An arginine at the end of a strand stood at the center of this binding site, meeting both a leucine and an aspartate of the starting antibody Fv. The target was a UvrD-like helicase C-terminal domain-containing protein from Paenibacillus.

Target sequence: MALESPNEFIVLDTFFVQGRGFVFCTTLPEEYEGKISVYNELVFDNHEKYTVIAIERARSSIGLSRNIGILIRGDLKQDKSFYYKKKFKII

Starting Fv: VH: DVKLVESGGGLVKLGGSLKLSCAASGFTFSSYDMSWVRQTPEKRLELVAVILADEIYEYYPDTVKGRFTISRDNAQNTLYLQMSSLKSEDTALYYCARSHEESPSAFAYWGQGTTLTVSS VL: DVVMTQTPLSLPVSLGDQASISCRSSQSLLSFSGNNRLHWYLQKPGQSPKLLIYKVSDRASGVPDRFSGSGSGTDFTLKISRVEAEDLGVYFCSQSLFYSSTFGGGTKLEIK

The predicted pose of the binder on its target:
Amino acid sequence: MALESPNEFIVLDTFFVQGRGFVFCTTLPEEYEGKISVYNELVFDNHEKYTVIAIERARSSIGLSRNIGILIRGDLKQDKSFYYKKKFKII
Amino acid sequence: DVKLVESGGGLVKLGGSLKLSCAASGFTFSSYDMSWVRQTPEKRLELVAVILADEIYEYYPDTVKGRFTISRDNAQNTLYLQMSSLKSEDTALYYCARSHEESPSAFAYWGQGTTLTVSS
Amino acid sequence: DVVMTQTPLSLPVSLGDQASISCRSSQSLLSFSGNNRLHWYLQKPGQSPKLLIYKVSDRASGVPDRFSGSGSGTDFTLKISRVEAEDLGVYFCSQSLFYSSTFGGGTKLEIK
Repeated sequence: MALESPNEFIVLDTFFVQGRGFVFCTTLPEEYEGKISVYNELVFDNHEKYTVIAIERARSSIGLSRNIGILIRGDLKQDKSFYYKKKFKII
Repeated sequence: DVKLVESGGGLVKLGGSLKLSCAASGFTFSSYDMSWVRQTPEKRLELVAVILADEIYEYYPDTVKGRFTISRDNAQNTLYLQMSSLKSEDTALYYCARSHEESPSAFAYWGQGTTLTVSS
Repeated sequence: DVVMTQTPLSLPVSLGDQASISCRSSQSLLSFSGNNRLHWYLQKPGQSPKLLIYKVSDRASGVPDRFSGSGSGTDFTLKISRVEAEDLGVYFCSQSLFYSSTFGGGTKLEIK
């Protein structure tokens, strides 16, 4: 089983949270050592960019879940289903 | 047993700075998100800052963003809040809080609080 | 920001009464994980807040089963089936989506 790049994220699902906006669900890479800050950019392989507004973790304990939701600014440029398994980096 | 003890509060002039500390014990500190929550003289509760266990993310409401910095020392089991450019509306009782295991920012444990008074 | 509105502001009761406190949010509290991020706290006089209920209806450790929470989306309720003297104090609801917690203004439960 190949490990993902430490800075490479994969979309596992996409939600609309009423009153907040669109959320990309992903798993934090196992060796990720960076920070995620408001106004960082998600950059997809097709060069689409989204601005980070917030994140949320499914659980509070690090060892229990690496699943995170990333709230982005604005609307999606594609249908939600387009993003399944698409890769992005956070810069 | 989980124990959180805040310290460092006091009387500070407008525009001043102060650093709060929270000593944690009775749990694996590095495994939990930590927060500062304040209670105003009018008894309203307000989130001040959150820092995740692995430090990948911090949250600040707009009222304190750019003036306050949350940090943690996982080796010393200590949470910090560095405050600067203090305003009268920052006068409050400041609590250290630990998240619940199963729900982010459900504040399962609170300290006794430390009081900040900002005077002109 | 998500505004949390509690009613009533003051709730006078007799011991043994049922009490009901309403909390409404300006936006849905449903998270990407499928649960509503709505929590209840009790602050007794001179004490720090104590978590009673998290995720709408889950009781925190040591909280008696006379406390129950319900609701979804934007409308939530805390019920106390038989008020005891130790239940008196101020109740706060809170939302915690995206770590951006906001609190209701509080409901004071007091003896008539």

All structures and outcomes here were predicted by computer, and none was tested experimentally. Residues are numbered sequentially along each chain.

That arginine, target Arg57, rested against heavy-chain Leu52 and formed a salt bridge with heavy-chain Asp54. Nearby, light-chain Phe32 and Phe98 covered a largely hydrophobic face of the target's strands.

The first mutant carried heavy-chain Y32F, which removed the hydroxyl from a CDR-H1 tyrosine that only grazed target Ser60. It ranked level with the starting design and was not kept. The phenylalanine found no lasting contact, suggesting a peripheral position.

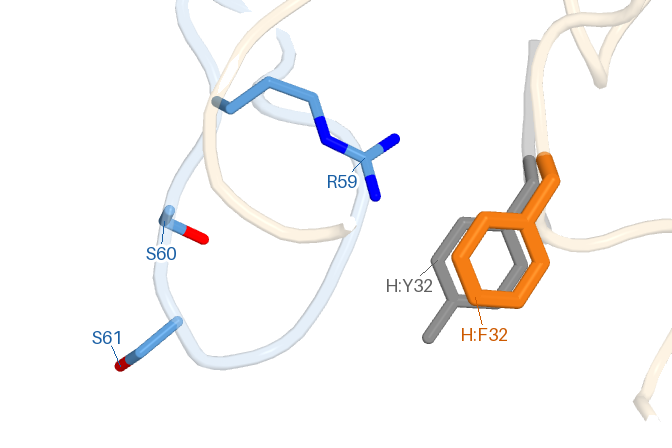
Heavy-chain Y32F is shown near target Arg59, Ser60 and Ser61, with the old side chain gray, the new one orange and the target residues blue. Throughout, dashed lines are the polar contacts of just the one model drawn; the description keeps to bonds found in a majority of the models.

Heavy-chain Y57G was paired with light-chain L97T. The tyrosine lay against target Ala54 and Ile55, and the leucine against target Arg20. The result was a large predicted loss, and the Fv could not be placed reliably. Both mutations removed nonpolar surface, but their effects could not be separated.

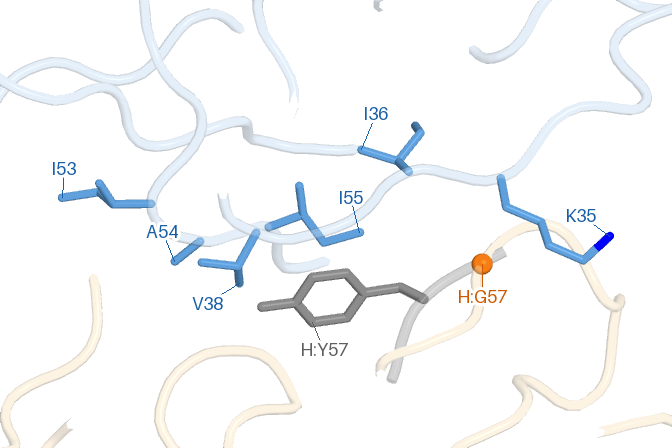
Heavy-chain Y57G is shown with target Ile53, Ala54 and Ile55.

Heavy-chain I56T altered a CDR-H2 isoleucine that touched target Leu28 and Tyr32 and shared a backbone hydrogen bond with target Ile36. This mutant ranked far worse, with no dependable binding geometry. Threonine has the same branching as isoleucine but was probably too small and polar for this patch.

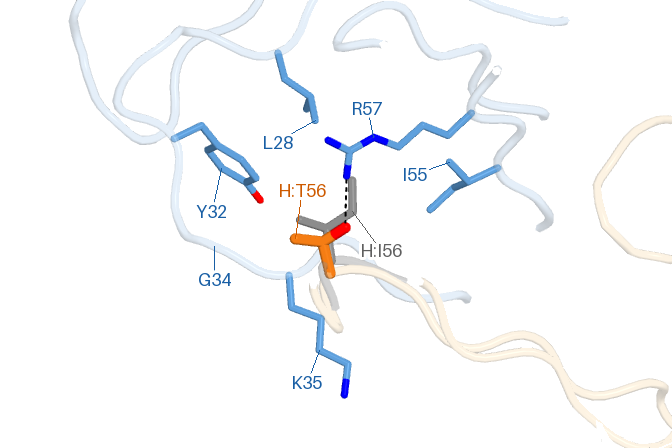
Heavy-chain I56T is shown with target Leu28, Tyr32 and Lys35.

The next mutant combined heavy-chain E55H with light-chain Q95W. The glutamate's backbone hydrogen-bonded to target Lys35, while the glutamine only brushed target Arg20. The pair was predicted to diminish binding sharply, and no clear complex emerged. Losing an acid near the lysine or crowding CDR-L3 could have been responsible, but neither mutation was tried alone.

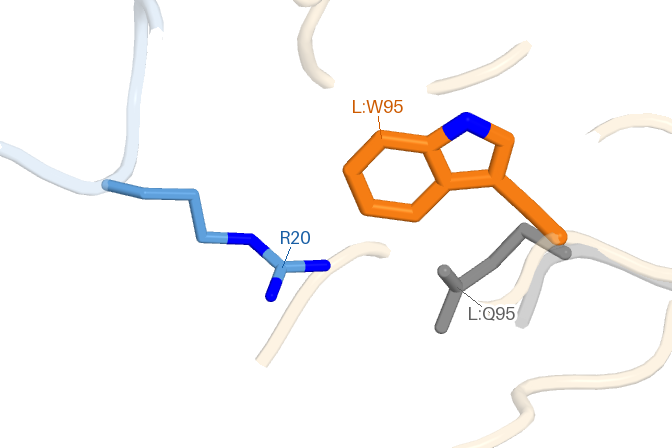
Light-chain Q95W is shown near target Arg20, with the mutant overlaid on the earlier design's pose.

Heavy-chain E101K reversed a charge in CDR-H3, where the glutamate made glancing contact with target Ser60 and Ser61. The ranking hardly moved, and the mutation was dropped. The lysine reached target Ile62, but heavy-chain His100 lost its backbone hydrogen bond to target Ser60, and light-chain Tyr99 its packing against target Ile55. These changes may have cancelled out.

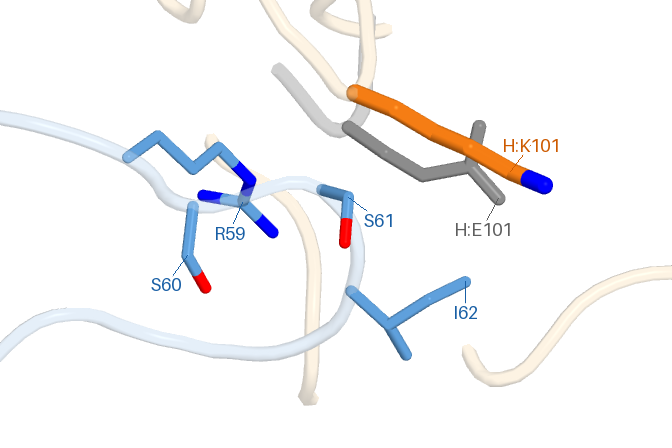
Heavy-chain E101K is shown beside target Ser60, Ser61 and Ile62.

Heavy-chain Y57L placed an aliphatic side chain where the tyrosine had covered target Ala54 and Ile55. It came out far behind in the prediction and gave no trustworthy pose. Hydrophobicity alone was apparently insufficient. A need for tyrosine's broad ring or its hydroxyl would also fit the earlier glycine mutant.

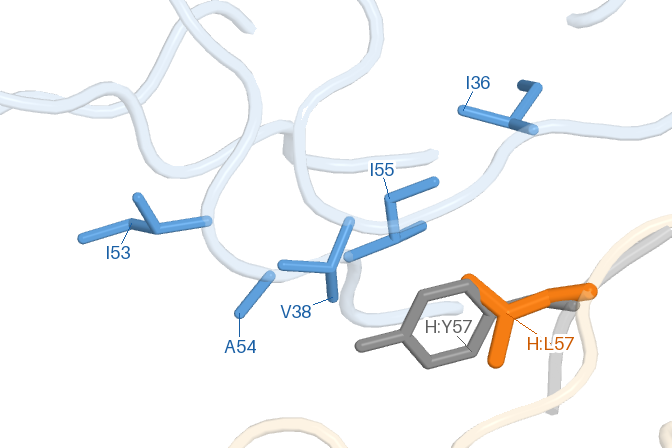
Heavy-chain Y57L is shown with target Val38, Ala54 and Ile55.

Heavy-chain A53Y came with light-chain Y99H. The alanine had no persistent contact, whereas the tyrosine lay against target Ile55 and Glu56 and hydrogen-bonded to the backbone of target Arg57. The mutant ranked worse than the start. Heavy-chain Tyr53 hydrogen-bonded to target Arg57 and touched Ser61 and Ile62, and CDR-H1 gained backbone bonds to that loop, but light-chain His99 scarcely reached the strand. The lost contacts may have outweighed the new ones, although either mutation could have been at fault.

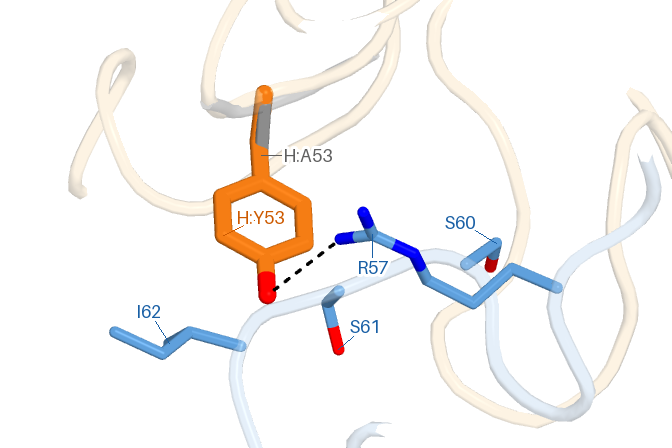
Heavy-chain A53Y is shown with target Arg57, Ser61 and Ile62.

Heavy-chain S99G and light-chain S33Q replaced serines that lightly touched target Ser60 and Ala58, respectively. Together they gave a predicted gain, and this mutant became the best design so far. The glutamine settled against target Ala58 and light-chain Phe32 added target Val23, while the glycine made no stable contact. Heavy-chain His100 lost its bond to target Ser60, heavy-chain Pro104 left target Arg59, and light-chain Tyr99 left target Ile55. Closer CDR-L1 packing or a more flexible CDR-H3 might explain the gain, so the credit belonged to the pair.

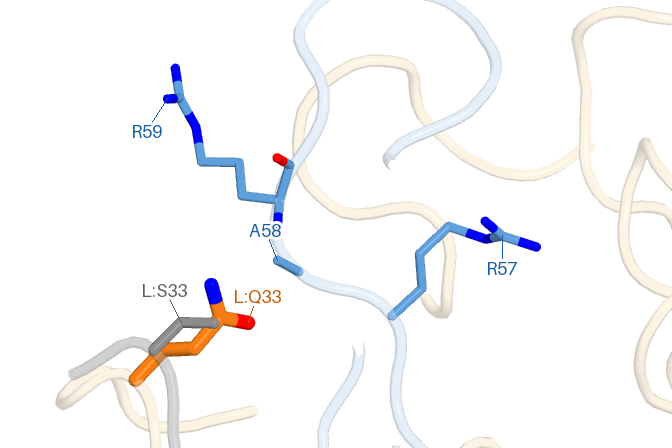
Light-chain S33Q is shown with target Arg57, Ala58 and Arg59.

On this new background, heavy-chain I56W enlarged the residue that touched target Leu28 and bonded to the backbone of target Ile36. It was expected to reduce affinity greatly. Yet tryptophan kept both contacts and added target Ile55 and Ile68. Heavy-chain Asp33 gained a salt bridge to target Arg57, and heavy-chain Tyr57 traded packing against target Ala54 for a hydrogen bond to the Ile55 backbone. The contacts did not explain so large a loss, but together with I56T it suggested a site sensitive to size and shape.

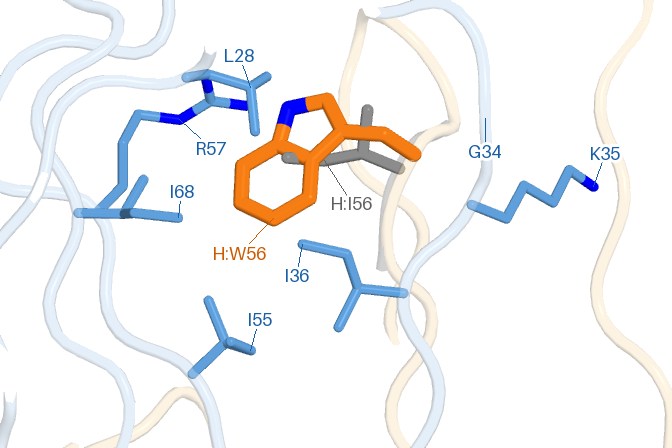
Heavy-chain I56W is shown among target Leu28, Ile36, Ile55 and Ile68.

Light-chain R37L removed a CDR-L1 arginine that formed a salt bridge with target Glu56. The prediction was essentially unchanged, so arginine stayed. Leucine hardly reached the glutamate, while heavy-chain Pro104 regained target Arg59. The bridge perhaps contributed little overall, since charges must shed water to pair.

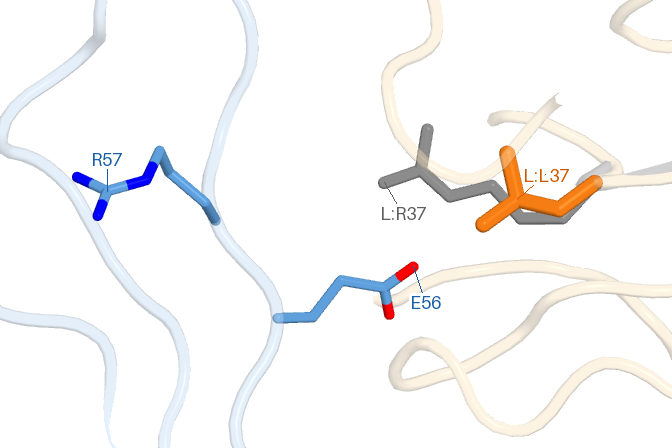
Light-chain R37L is shown with target Glu56 and Arg57.

Light-chain K55F changed a CDR-L2 lysine that had no regular partner on the target. The mutant ranked better and was carried forward. The ring lay against target Arg59, whose backbone now hydrogen-bonded to light-chain Gln33. Heavy-chain Glu102 also gained packing against target Ser61, and light-chain Arg37 against target Glu56. An aromatic face probably suited the target arginine better than another positive charge did.

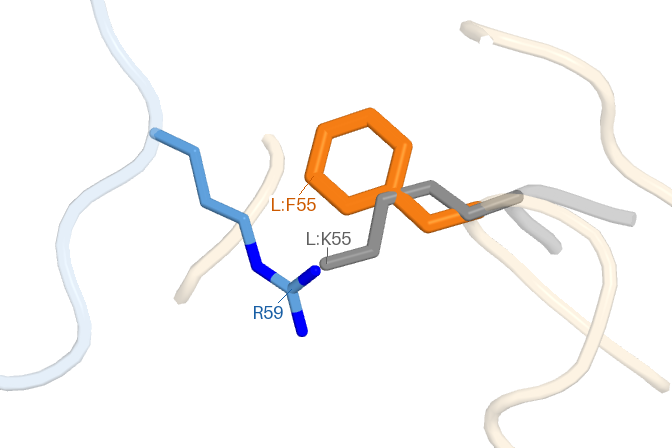
Light-chain K55F is shown beside target Arg59.

Heavy-chain P104G replaced a CDR-H3 proline that by then only skimmed target Arg57 and Leu64. It came out ahead in the prediction and became the best design so far. Glycine merely grazed target Leu64, so direct contacts did not account for the gain. Freed from the proline ring, the loop may have fitted the target more easily.

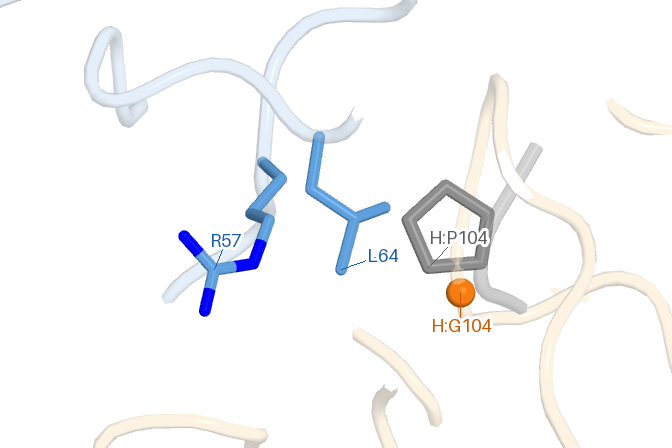
Heavy-chain P104G is shown with target Arg57 and Leu64.

Heavy-chain E101Y changed a glutamate whose backbone now paired with that of target Leu64. It brought neither a predicted gain nor a loss and was set aside. Tyrosine touched target Ile62 and Gly63 and hydrogen-bonded to the Ile62 backbone, while light-chain Phe98 lost target Val17. As with lysine, the position seemed tolerant of a very different side chain.

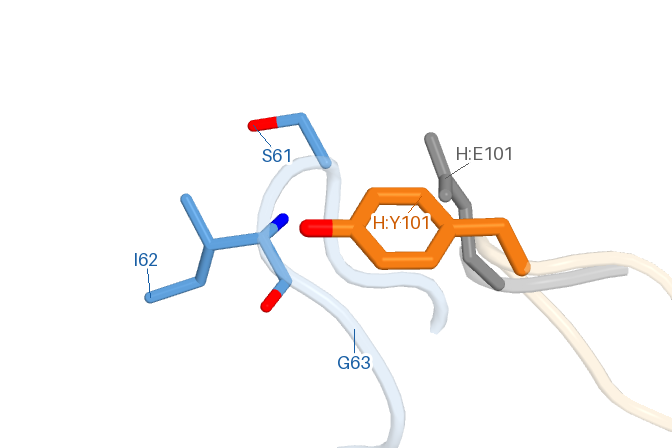
Heavy-chain E101Y is shown with target Ser61, Ile62 and Gly63.

Heavy-chain S103R replaced a serine in slight contact with target Leu64. It was predicted to diminish binding. The new arginine pressed against target Leu64 and Arg57, and Arg57 lost both its salt bridge with heavy-chain Asp33 and its packing with light-chain Phe32. Repulsion between the arginines was the likely cause.

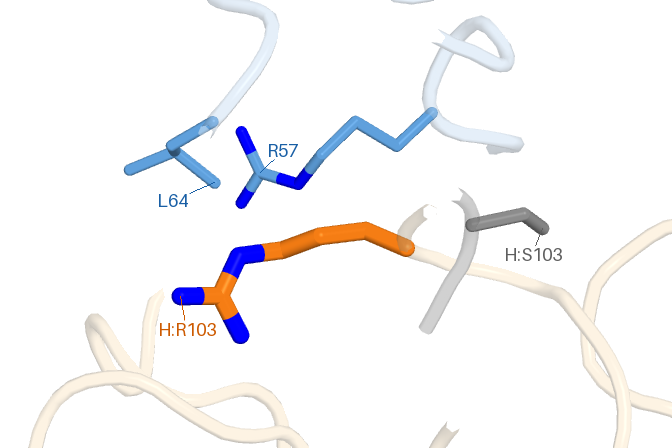
Heavy-chain S103R is shown with target Arg57 and Leu64.

Light-chain F32K replaced a ring nestled among target Phe15, Val23, Cys25, Ile68, Gly69 and the stretch from Glu56 to Ala58. The mutant ranked far worse. Lysine formed a salt bridge with target Asp13 but retained only Phe15 of the old contacts, and heavy-chain salt bridges to target Arg57 and Arg59 disappeared. A new ion pair apparently could not make up for vacating a hydrophobic pocket.

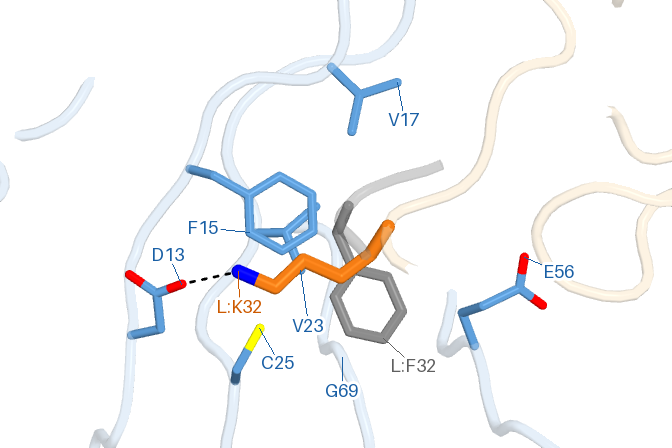
Light-chain F32K is shown with target Asp13, Phe15, Val23 and Cys25.

The best design overall carried heavy-chain S99G and P104G with light-chain S33Q and K55F. It ranked far better than the start, and its interface was predicted with confidence.

Final Fv: VH: DVKLVESGGGLVKLGGSLKLSCAASGFTFSSYDMSWVRQTPEKRLELVAVILADEIYEYYPDTVKGRFTISRDNAQNTLYLQMSSLKSEDTALYYCARGHEESGSAFAYWGQGTTLTVSS VL: DVVMTQTPLSLPVSLGDQASISCRSSQSLLSFQGNNRLHWYLQKPGQSPKLLIYFVSDRASGVPDRFSGSGSGTDFTLKISRVEAEDLGVYFCSQSLFYSSTFGGGTKLEIK

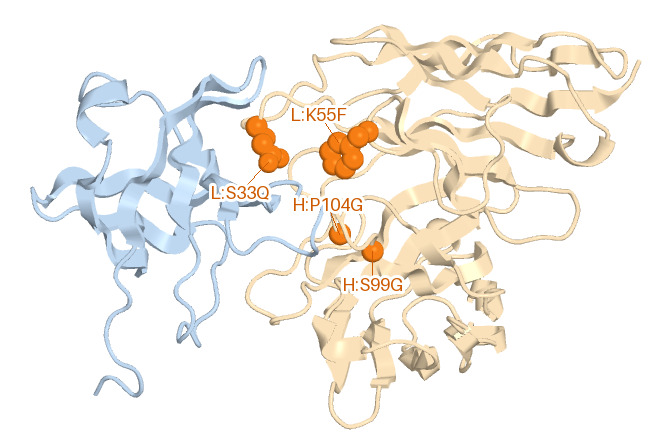
The final complex is shown with the target pale blue, the Fv pale orange and the side chains that differ from the start as orange spheres.

The predictions favored a closely fitted hydrophobic core: isoleucine at heavy-chain 56 against target Leu28 and Tyr32, tyrosine at heavy-chain 57 over target Ala54 and Ile55, and phenylalanine at light-chain 32 beside target Phe15. Light-chain Phe98 also made broad contact, although it was never varied. Around this core, acidic side chains met the target's positive charges, with heavy-chain Asp33 and Asp54 at Arg57, heavy-chain Glu58 at Lys35, and heavy-chain Glu102 and light-chain Asp58 at Arg59.

Near the target loop that followed Arg57, the predictions favored an aromatic ring at light-chain 55, glycine at heavy-chain 104, and light-chain Gln33 together with heavy-chain Gly99. Heavy-chain 32 and 101 and light-chain 37 tolerated the substitutions tried. The changes to avoid were resizing the core side chains, making them polar or charged, and placing a positive charge beside target Arg57, even when new contacts came with them.